# Fitting a helical minibinder to a Methylobacterium protein

How can a pair of helices grip a surface that mixes charged side chains, exposed backbone and small nonpolar patches? Each calls for different chemistry, and every side chain must also fit the space available. The target here is a putative restriction endonuclease domain-containing protein from Methylobacterium, possibly just one domain of it, and the binder has 63 residues. All structures and binding outcomes below are computed predictions, not assay measurements.

Target sequence: MRAAETRDPPMSLDGFLAFLAERPAGERWDLADGVPLMNAQPTRRHDWIQTNILESLRQHRRRHGSPWRPSGPSQVPVPGGARTVAPDILAAPDDGRHDLCVTPAPLVVFEVLSPSDTPRRQTSTLAASAAVTSIRCVVLVRQDRRAVTVHRRSPAGGLSPAACTESVDLPEIGVTLTLAAIYDDIPLP

Starting binder: MKNKEKALKKAMKASNKAQDALAELMLKLYEETGSQEVLKMYLEATGRIVRFFYRARNWIKRN

Predicted structure:
Amino acid sequence: MRAAETRDPPMSLDGFLAFLAERPAGERWDLADGVPLMNAQPTRRHDWIQTNILESLRQHRRRHGSPWRPSGPSQVPVPGGARTVAPDILAAPDDGRHDLCVTPAPLVVFEVLSPSDTPRRQTSTLAASAAVTSIRCVVLVRQDRRAVTVHRRSPAGGLSPAACTESVDLPEIGVTLTLAAIYDDIPLP
Amino acid sequence: MKNKEKALKKAMKASNKAQDALAELMLKLYEETGSQEVLKMYLEATGRIVRFFYRARNWIKRN
Repeated sequence: MRAAETRDPPMSLDGFLAFLAERPAGERWDLADGVPLMNAQPTRRHDWIQTNILESLRQHRRRHGSPWRPSGPSQVPVPGGARTVAPDILAAPDDGRHDLCVTPAPLVVFEVLSPSDTPRRQTSTLAASAAVTSIRCVVLVRQDRRAVTVHRRSPAGGLSPAACTESVDLPEIGVTLTLAAIYDDIPLP
Repeated sequence: MKNKEKALKKAMKASNKAQDALAELMLKLYEETGSQEVLKMYLEATGRIVRFFYRARNWIKRN
């Protein structure tokens, strides 16, 4: 019986979630136009940076009682098709739907850029994130140097990039993260 | 079996290189214009190519 195997594309979102439930732990996947695509494993530096950001966001929430929750990677459905993104860190409304296997409406997402990311991967992730209108900011964090870019949703509805020098201001969730905190104790090349 | 898969992998690699060039152009146009249409065009075009290659691979495995 091949019920546990994936079908030929296009795969639905529900089919993709069932597919994910059967993957070995640690595999990272996106759905792109109905095709499941496996991502490269993160570097240790990626994981350390991700941990710094998540820790800072959790501390902010505890301190302020914020109405959002930070998390590690979660599947974010993209409107209009069988597509997801799985950002490294998300901040999403604490809306009481604790048993969902997706995060449908995150407010801010963070991506720690992989050294293996191609222009087509980076552009696809940004394009898919831009299509999720709840996302107010996509924060791109480099691991090869101290550099952060915020793509912020403008009044016109599109995302516009700006480089950050000392801090990442995220008024949409009431947070300011310093680059010092993001890169705390990170050995850079 | 492996001949057809090798040929497909080679074709995919060439396609990926062309898609990287397209991605660079589309990202630049998006940054200059803010147009959601540019991103939508990019996702639609590249999605069809990705789907073709995965269908072709699956067909080769079955035949």

In the starting model, the binder's first helix lies against the target helix bearing Pro119, Arg120 and Thr123, and reaches the strand around Leu159. Its second helix runs from the target's Ala127 past Val35 toward Asp8. Each candidate makes one change to the current lead, which is initially this starting binder.

## The first helix against the target helix

Problem 1. Which way does predicted affinity move when the binder's Ala23 changes to Gly?

Solution. Upward. Ala23 packs against the target's Pro119, Arg120 and Thr123, and its backbone hydrogen-bonds to Thr123. Glycine keeps only the hydrogen bond. On the second helix, Leu43 gains contact with the target's Ala128, while Tyr42 loses contact with Ser124 and its hydrogen bond to the Arg120 backbone. Glycine usually costs helix stability, so the gain suggests a tight spot where removing a methyl group lets the helices settle. Gly23 enters the current lead.

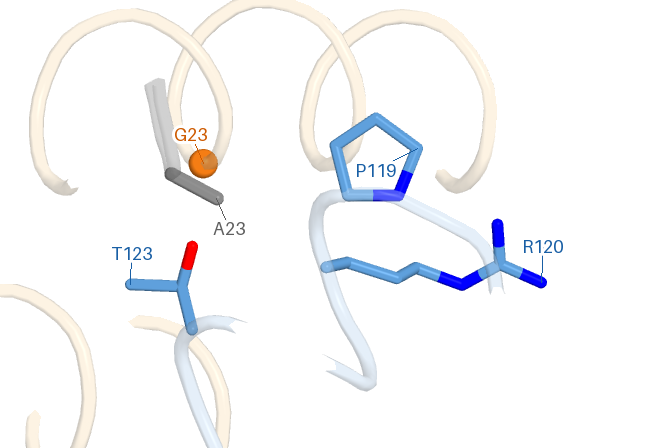
Ala23 to Gly beside Pro119, Arg120 and Thr123, with the old side chain in gray, the new residue in orange and the target's residues in blue. In every panel, a dashed line is a polar contact in that particular model; the description keeps to bonds found in a majority of the models.

Problem 2. Is changing the binder's Asn16 to Asp a good or a bad idea?

Solution. Neither, really: predicted binding holds about steady. Asn16 rests against the target's Arg120, and aspartate adds a salt bridge to that contact. The binder's Asp20 already pairs with this arginine, which may leave little to gain from another acid. Asn16 stays.

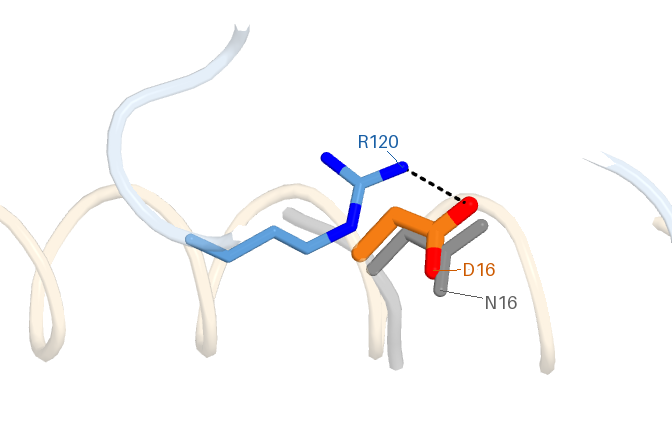
Asn16 to Asp, with the target's Arg120.

## The second helix near Val35

Problem 3. What happens to binding when the binder's Arg51 changes to Trp?

Solution. It is predicted to fall sharply. In the current lead, Arg51 lies against the target's Pro10 and Val35. With tryptophan, the complex has no reliable modelled arrangement, so there are no new contacts to interpret. A broad, rigid ring may not fit where a flexible chain does. The change is dropped.

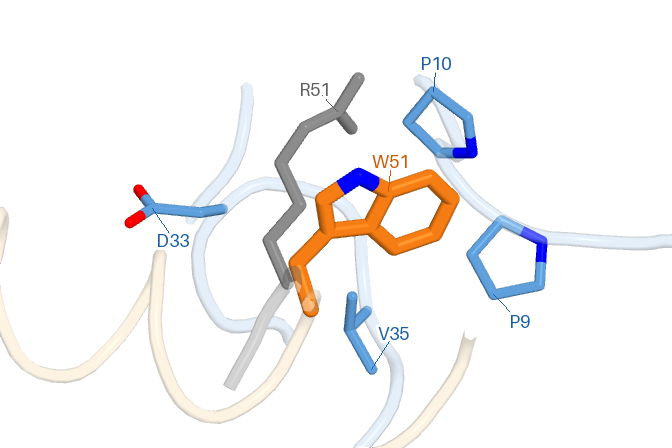
Arg51 to Trp, with the target's Pro9, Pro10, Asp33 and Val35.

## The middle and end of the first helix

Problem 4. Does changing the binder's Gly23 to Leu compromise binding?

Solution. Yes, severely, according to the prediction. Gly23 comes close enough to hydrogen-bond to the target's Thr123 through its backbone, whereas the leucine candidate cannot be placed with confidence. Glycine, alanine and leucine fare progressively worse as they grow, which points to a lack of room. Gly23 stays.

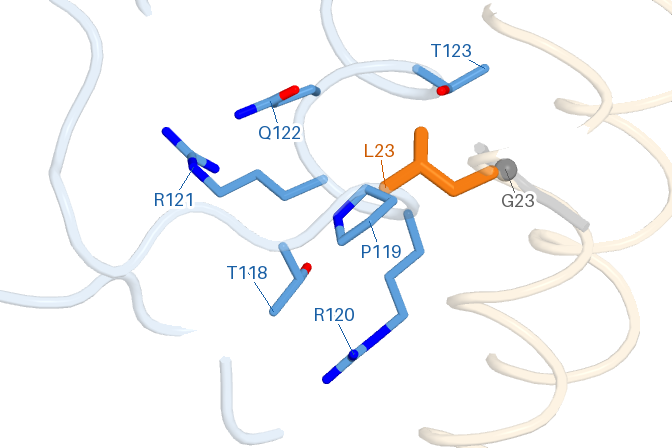
Gly23 to Leu, overlaid on the current lead's pose, with the target's Thr118 through Thr123.

Problem 5. True or false: changing the binder's Tyr30 to Arg would favor binding.

Solution. False; predicted binding is far weaker. Tyr30 nestles among the target's Leu126, His151, Leu159 and Pro161, hydrogen-bonding to His151 and the Leu159 backbone. Arginine yields no trustworthy pose. It can donate hydrogen bonds too, but a charged, flexible chain is probably a poor substitute for an aromatic ring in this largely nonpolar niche. Tyr30 stays.

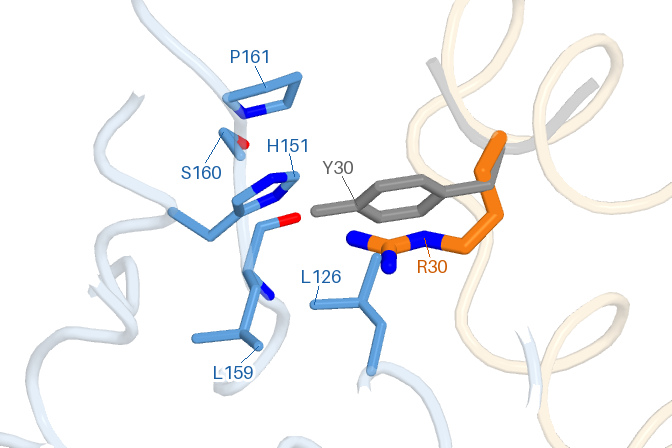
Tyr30 to Arg, overlaid on the current lead's pose, with the target's Leu126, His151, Leu159, Ser160 and Pro161.

## Along the second helix

Problem 6. Should changing the binder's Tyr42 to Ala be avoided?

Solution. Yes, modelled binding drops. Tyr42 packs against the target's Arg120 and Thr123, while alanine reaches only Thr123. The first helix responds as well. Asp20 loses contact with Pro119 and its hydrogen bond to the Arg120 backbone, Asn16 trades packing on Arg120 for a hydrogen bond, and Leu27 picks up Pro119 and Gln122. The ring seems to help seat both helices, and it is retained.

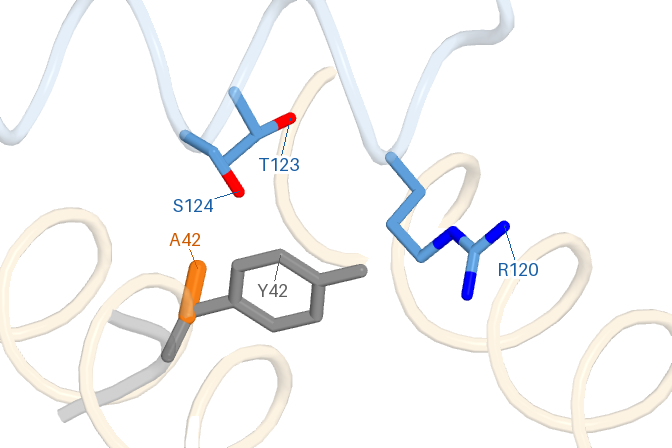
Tyr42 to Ala, with the target's Arg120, Thr123 and Ser124.

Problem 7. Which way does predicted affinity move when the binder's Tyr54 changes to Val?

Solution. It stays about where it is. Both side chains touch the target's Pro9 and Val35, so a small nonpolar group appears sufficient. The binder's Val50 loses contact with Leu37, and the Leu43 backbone loses a hydrogen bond to Arg83, with no evident net cost. The current lead keeps Tyr54.

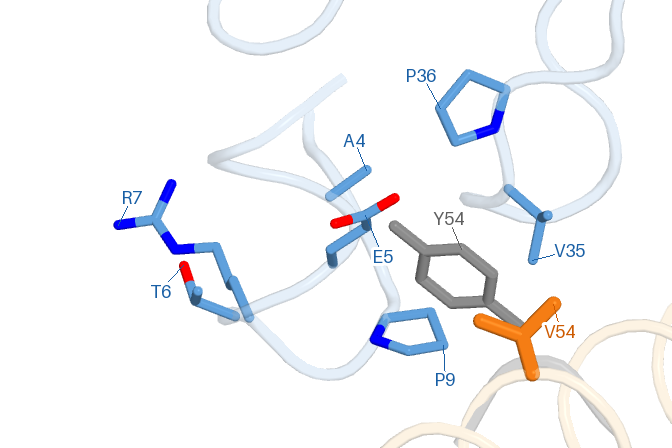
Tyr54 to Val, with target residues including Pro9, Val35 and Pro36.

## Beside Arg120 and beside Asp33

Problem 8. Is changing the binder's Gln19 to Met a good or a bad idea?

Solution. Neither; the computed result is much the same. Glutamine and methionine are uncharged and similar in length, and each lies against the target's Arg120. The amide is apparently dispensable, but replacing it earns nothing, so Gln19 stays.

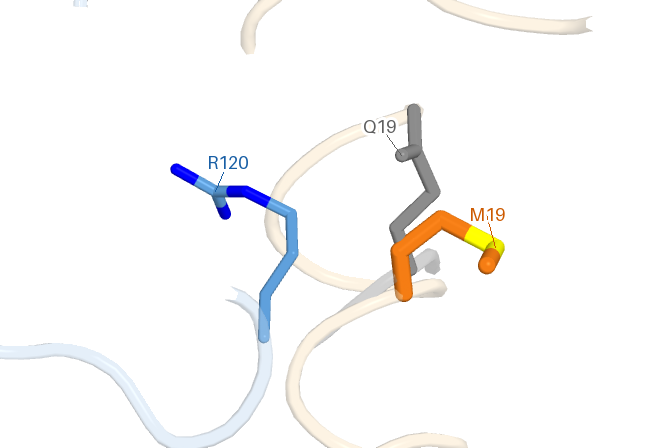
Gln19 to Met, with the target's Arg120.

Problem 9. What happens to binding when the binder's Arg51 changes to Asn?

Solution. It is expected to go up. Asparagine gives up arginine's packing on the target's Pro10 and Val35 and instead hydrogen-bonds to the backbone of Asp33. Farther along, the binder's Asn58 gains packing against Asp8. Together with the tryptophan result, this suggests that a compact polar group suits this stretch of exposed backbone better than bulk does. Asn51 joins Gly23 in the current lead.

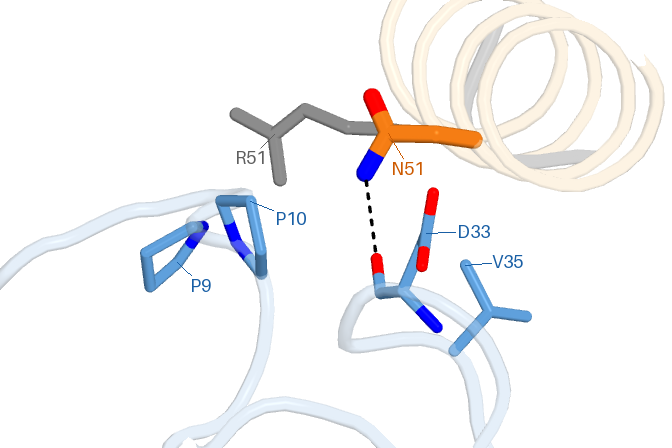
Arg51 to Asn, with the target's Pro9, Pro10, Asp33 and Val35.

Problem 10. Does changing the binder's Gln19 to Glu compromise binding?

Solution. Yes, predicted binding weakens. Glutamate touches the target's Arg120 as glutamine does, but forms no salt bridge. At the far end of the interface, the binder's Asn58 and Arg62 lose their contacts with Asp8, including a hydrogen bond and a salt bridge. The local contacts do not explain this distant effect. Since methionine is tolerated, the negative charge next to the binder's Asp20 is a plausible cause. Gln19 stays.

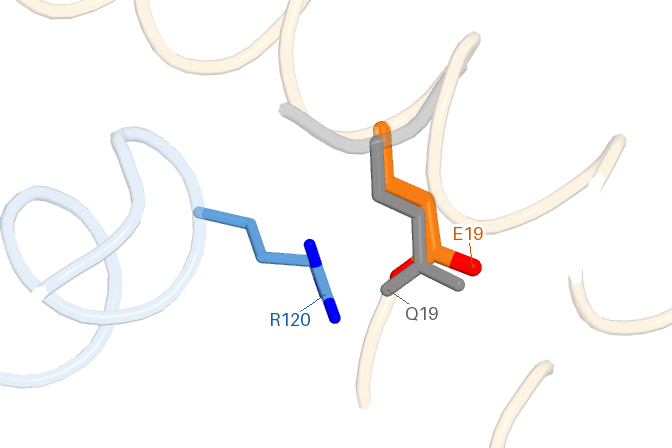
Gln19 to Glu, with the target's Arg120.

## Around Thr123 and Leu126

Problem 11. True or false: changing the binder's Leu27 to Asn would favor binding.

Solution. False; the prediction disfavors it. Leu27 only grazes the target's Thr123 and Leu126, and asparagine grazes Thr123 alone, yet the binder shifts position. Met26 now meets the target's Ala127, and Tyr30 gains Ala130 and Gly158, while Asp20 loses its packing on Pro119 and Arg120 and its hydrogen bond to the Arg120 backbone. Leucine may act as a spacer that keeps the helix aligned. It stays.

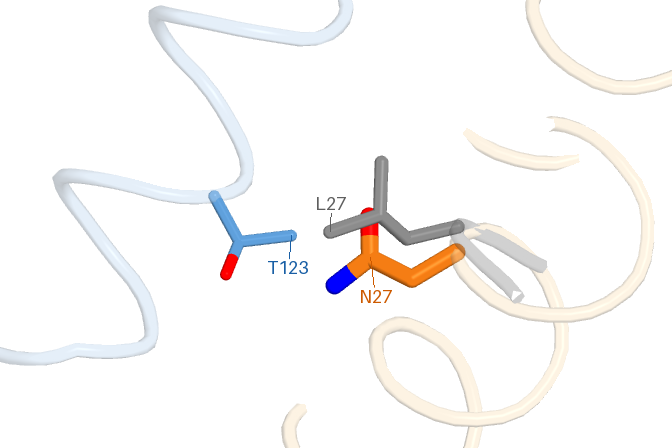
Leu27 to Asn near the target's Thr123, with the current lead overlaid on the candidate's pose.

Problem 12. Now that the current lead carries Asn51, should changing Tyr42 to Ala be avoided?

Solution. Yes, and this time the predicted loss is large. Where tyrosine packs on the target's Arg120 and Thr123, alanine scarcely reaches Thr123. The binder's Asp20 loses its packing on Pro119 and Arg120 and its hydrogen bond to the Arg120 backbone. A new hydrogen bond from Asn16 to Arg120 and a contact between Leu27 and Pro119 do not compensate. The ring matters in both backgrounds, and Tyr42 stays.

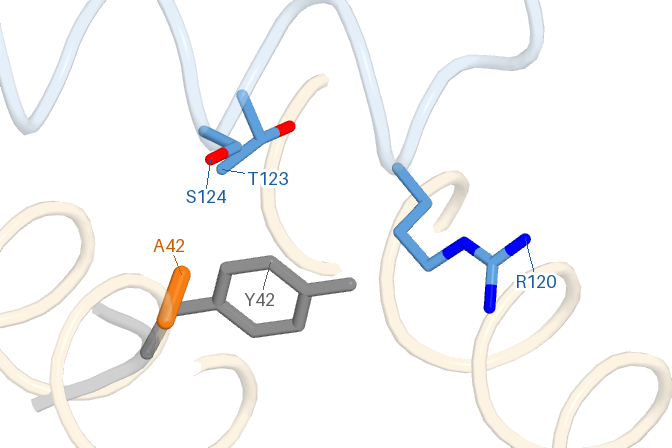
Tyr42 to Ala in the binder carrying Asn51, with the target's Arg120, Thr123 and Ser124.

## The first helix from Leu159 to Pro119

Problem 13. Which way does predicted affinity move when the binder's Tyr30 changes to Leu?

Solution. Steeply downward. Leucine touches only the target's Gly158, abandoning tyrosine's contacts with Leu126, His151, Leu159 and Pro161, including the hydrogen bond to His151. The binder's Gln36 loses its hold on Gly158 and Leu159, and Asp20 loses its bond to the Arg120 backbone, although Leu27 gains packing on Thr123 and Asn51 on Val35. Neither leucine nor arginine can stand in, so the niche probably rewards tyrosine's combination of flat ring and polar tip. Tyr30 stays.

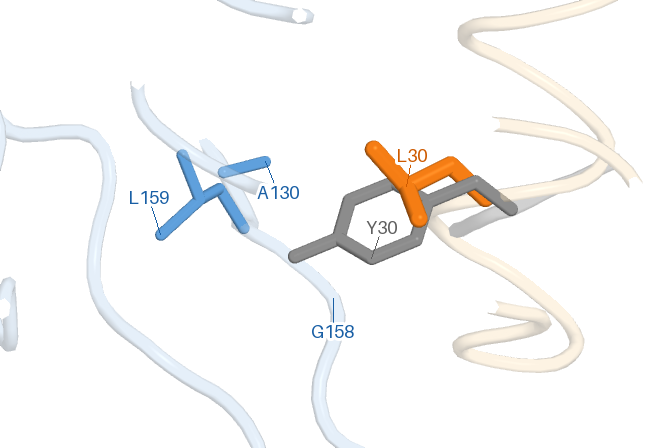
Tyr30 to Leu near the target's Ala130, Gly158 and Leu159, with the current lead overlaid on the candidate's pose.

Problem 14. Is changing the binder's Asp20 to Glu a good or a bad idea?

Solution. A bad one: predicted binding falls a long way. Asp20 packs on the target's Pro119 and Arg120, forming both a salt bridge with Arg120 and a hydrogen bond to its backbone. Glutamate leaves the binder's placement uncertain. Aspartate is well suited to accepting hydrogen bonds from backbone NH groups at the start of a helix, and an extra methylene may spoil that geometry despite the identical charge. Asp20 stays.

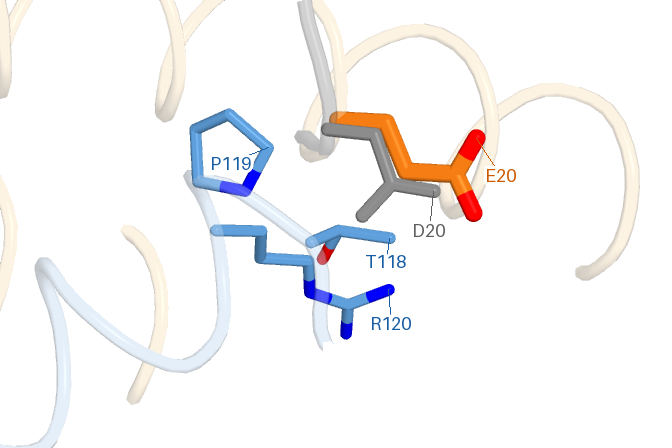
Asp20 to Glu, with the target's Thr118, Pro119 and Arg120.

Problem 15. What happens to binding when the binder's Leu27 changes to Val?

Solution. It likely drops a great deal, going by the prediction. Valine keeps leucine's faint contact with the target's Thr123 but not with Leu126. The binder's Tyr30 also loses Leu126, and Asp20 loses Pro119 and its bond to the Arg120 backbone. Nonpolar character alone is evidently not enough. As with asparagine, the first helix may miss leucine's shape, and valine's weaker preference for helices could add to the cost. Leu27 stays.

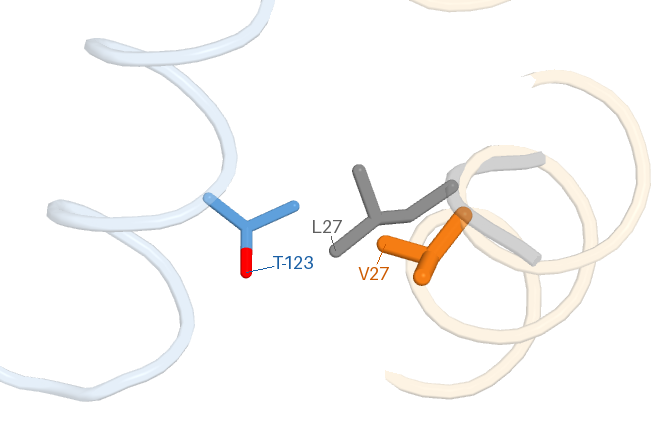
Leu27 to Val near the target's Thr123, with the current lead overlaid on the candidate's pose.

## The second helix opposite Ser124

Problem 16. Does changing the binder's Thr46 to Tyr compromise binding?

Solution. No, it brings a large predicted improvement. Threonine only brushes the target's Ser124, whereas tyrosine packs against both Ser124 and Arg120. The binder's Tyr42, one helical turn away, also regains contact with Ser124. The ring probably fills vacant space and offers a broad face to the long arginine side chain. Tyr46 enters the current lead.

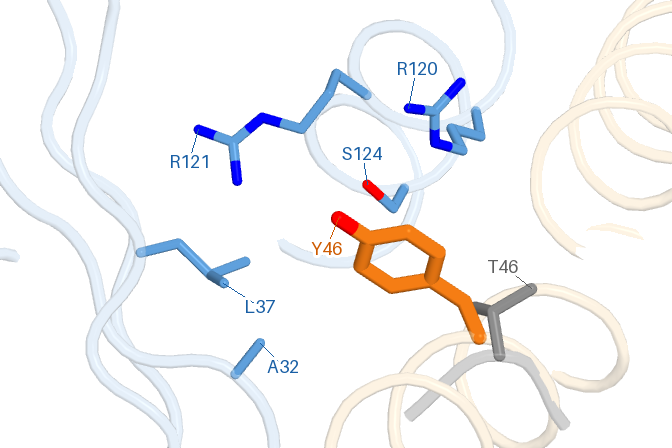
Thr46 to Tyr, with the target's Ala32, Leu37, Arg120, Arg121 and Ser124.

Problem 17. True or false: changing the binder's Tyr46 to Phe would favor binding.

Solution. False; predicted binding is essentially unaffected. Phenylalanine preserves the packing on the target's Arg120 and Ser124 and also touches Leu37. The advantage over threonine therefore seems to come from the ring, with little owed to the hydroxyl. Tyr46 is retained.

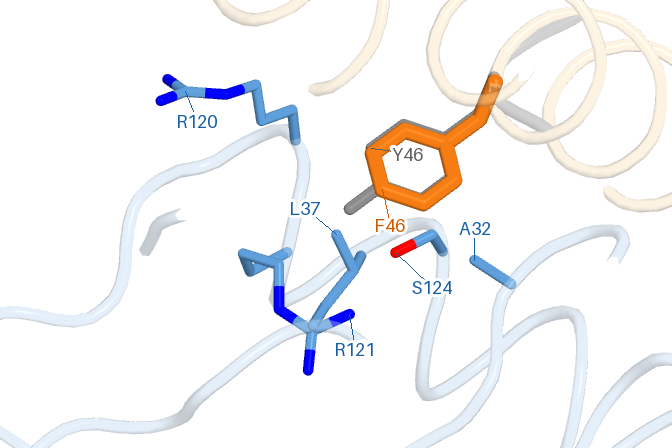
Tyr46 to Phe, with the target's Ala32, Leu37, Arg120, Arg121 and Ser124.

## The complete interface

The best design combines Ala23 to Gly, Arg51 to Asn and Thr46 to Tyr. It is predicted to bind far better than the starting binder, and its interface is modelled with confidence.

Final binder: MKNKEKALKKAMKASNKAQDALGELMLKLYEETGSQEVLKMYLEAYGRIVNFFYRARNWIKRN

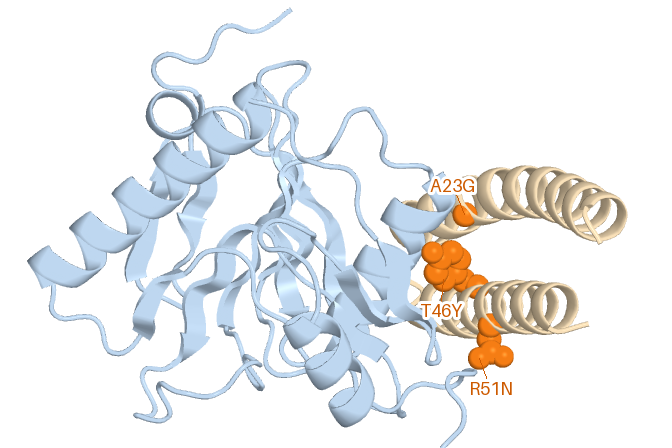
The whole final complex, with the target in pale blue, the binder in pale orange and the side chains that differ from the start as orange spheres.

## What this target wants from a binder

The predictions favor a close fit around the target's Arg120 and Thr123. On the binder, that means aspartate at 20 to engage the arginine's side chain and backbone, glycine at 23 to allow a close approach, tyrosine at 42, and either tyrosine or phenylalanine at 46. Toward one end of the interface, they favor tyrosine at 30 for the niche beside the target's His151, with leucine at 27 despite its light contact. Toward the other, they favor a compact hydrogen-bonding residue at 51, with asparagine reaching the target's Asp33 backbone.

The binder has more latitude at 16 (asparagine or aspartate), 19 (glutamine or methionine) and 54 (tyrosine or valine). The predictions argue against bulk at 23 or 51, glutamate at 19 or 20, shorter side chains at 27, and removal of the rings at 30 or 42. At this site they favor matching length and shape over simply adding charge or nonpolar surface.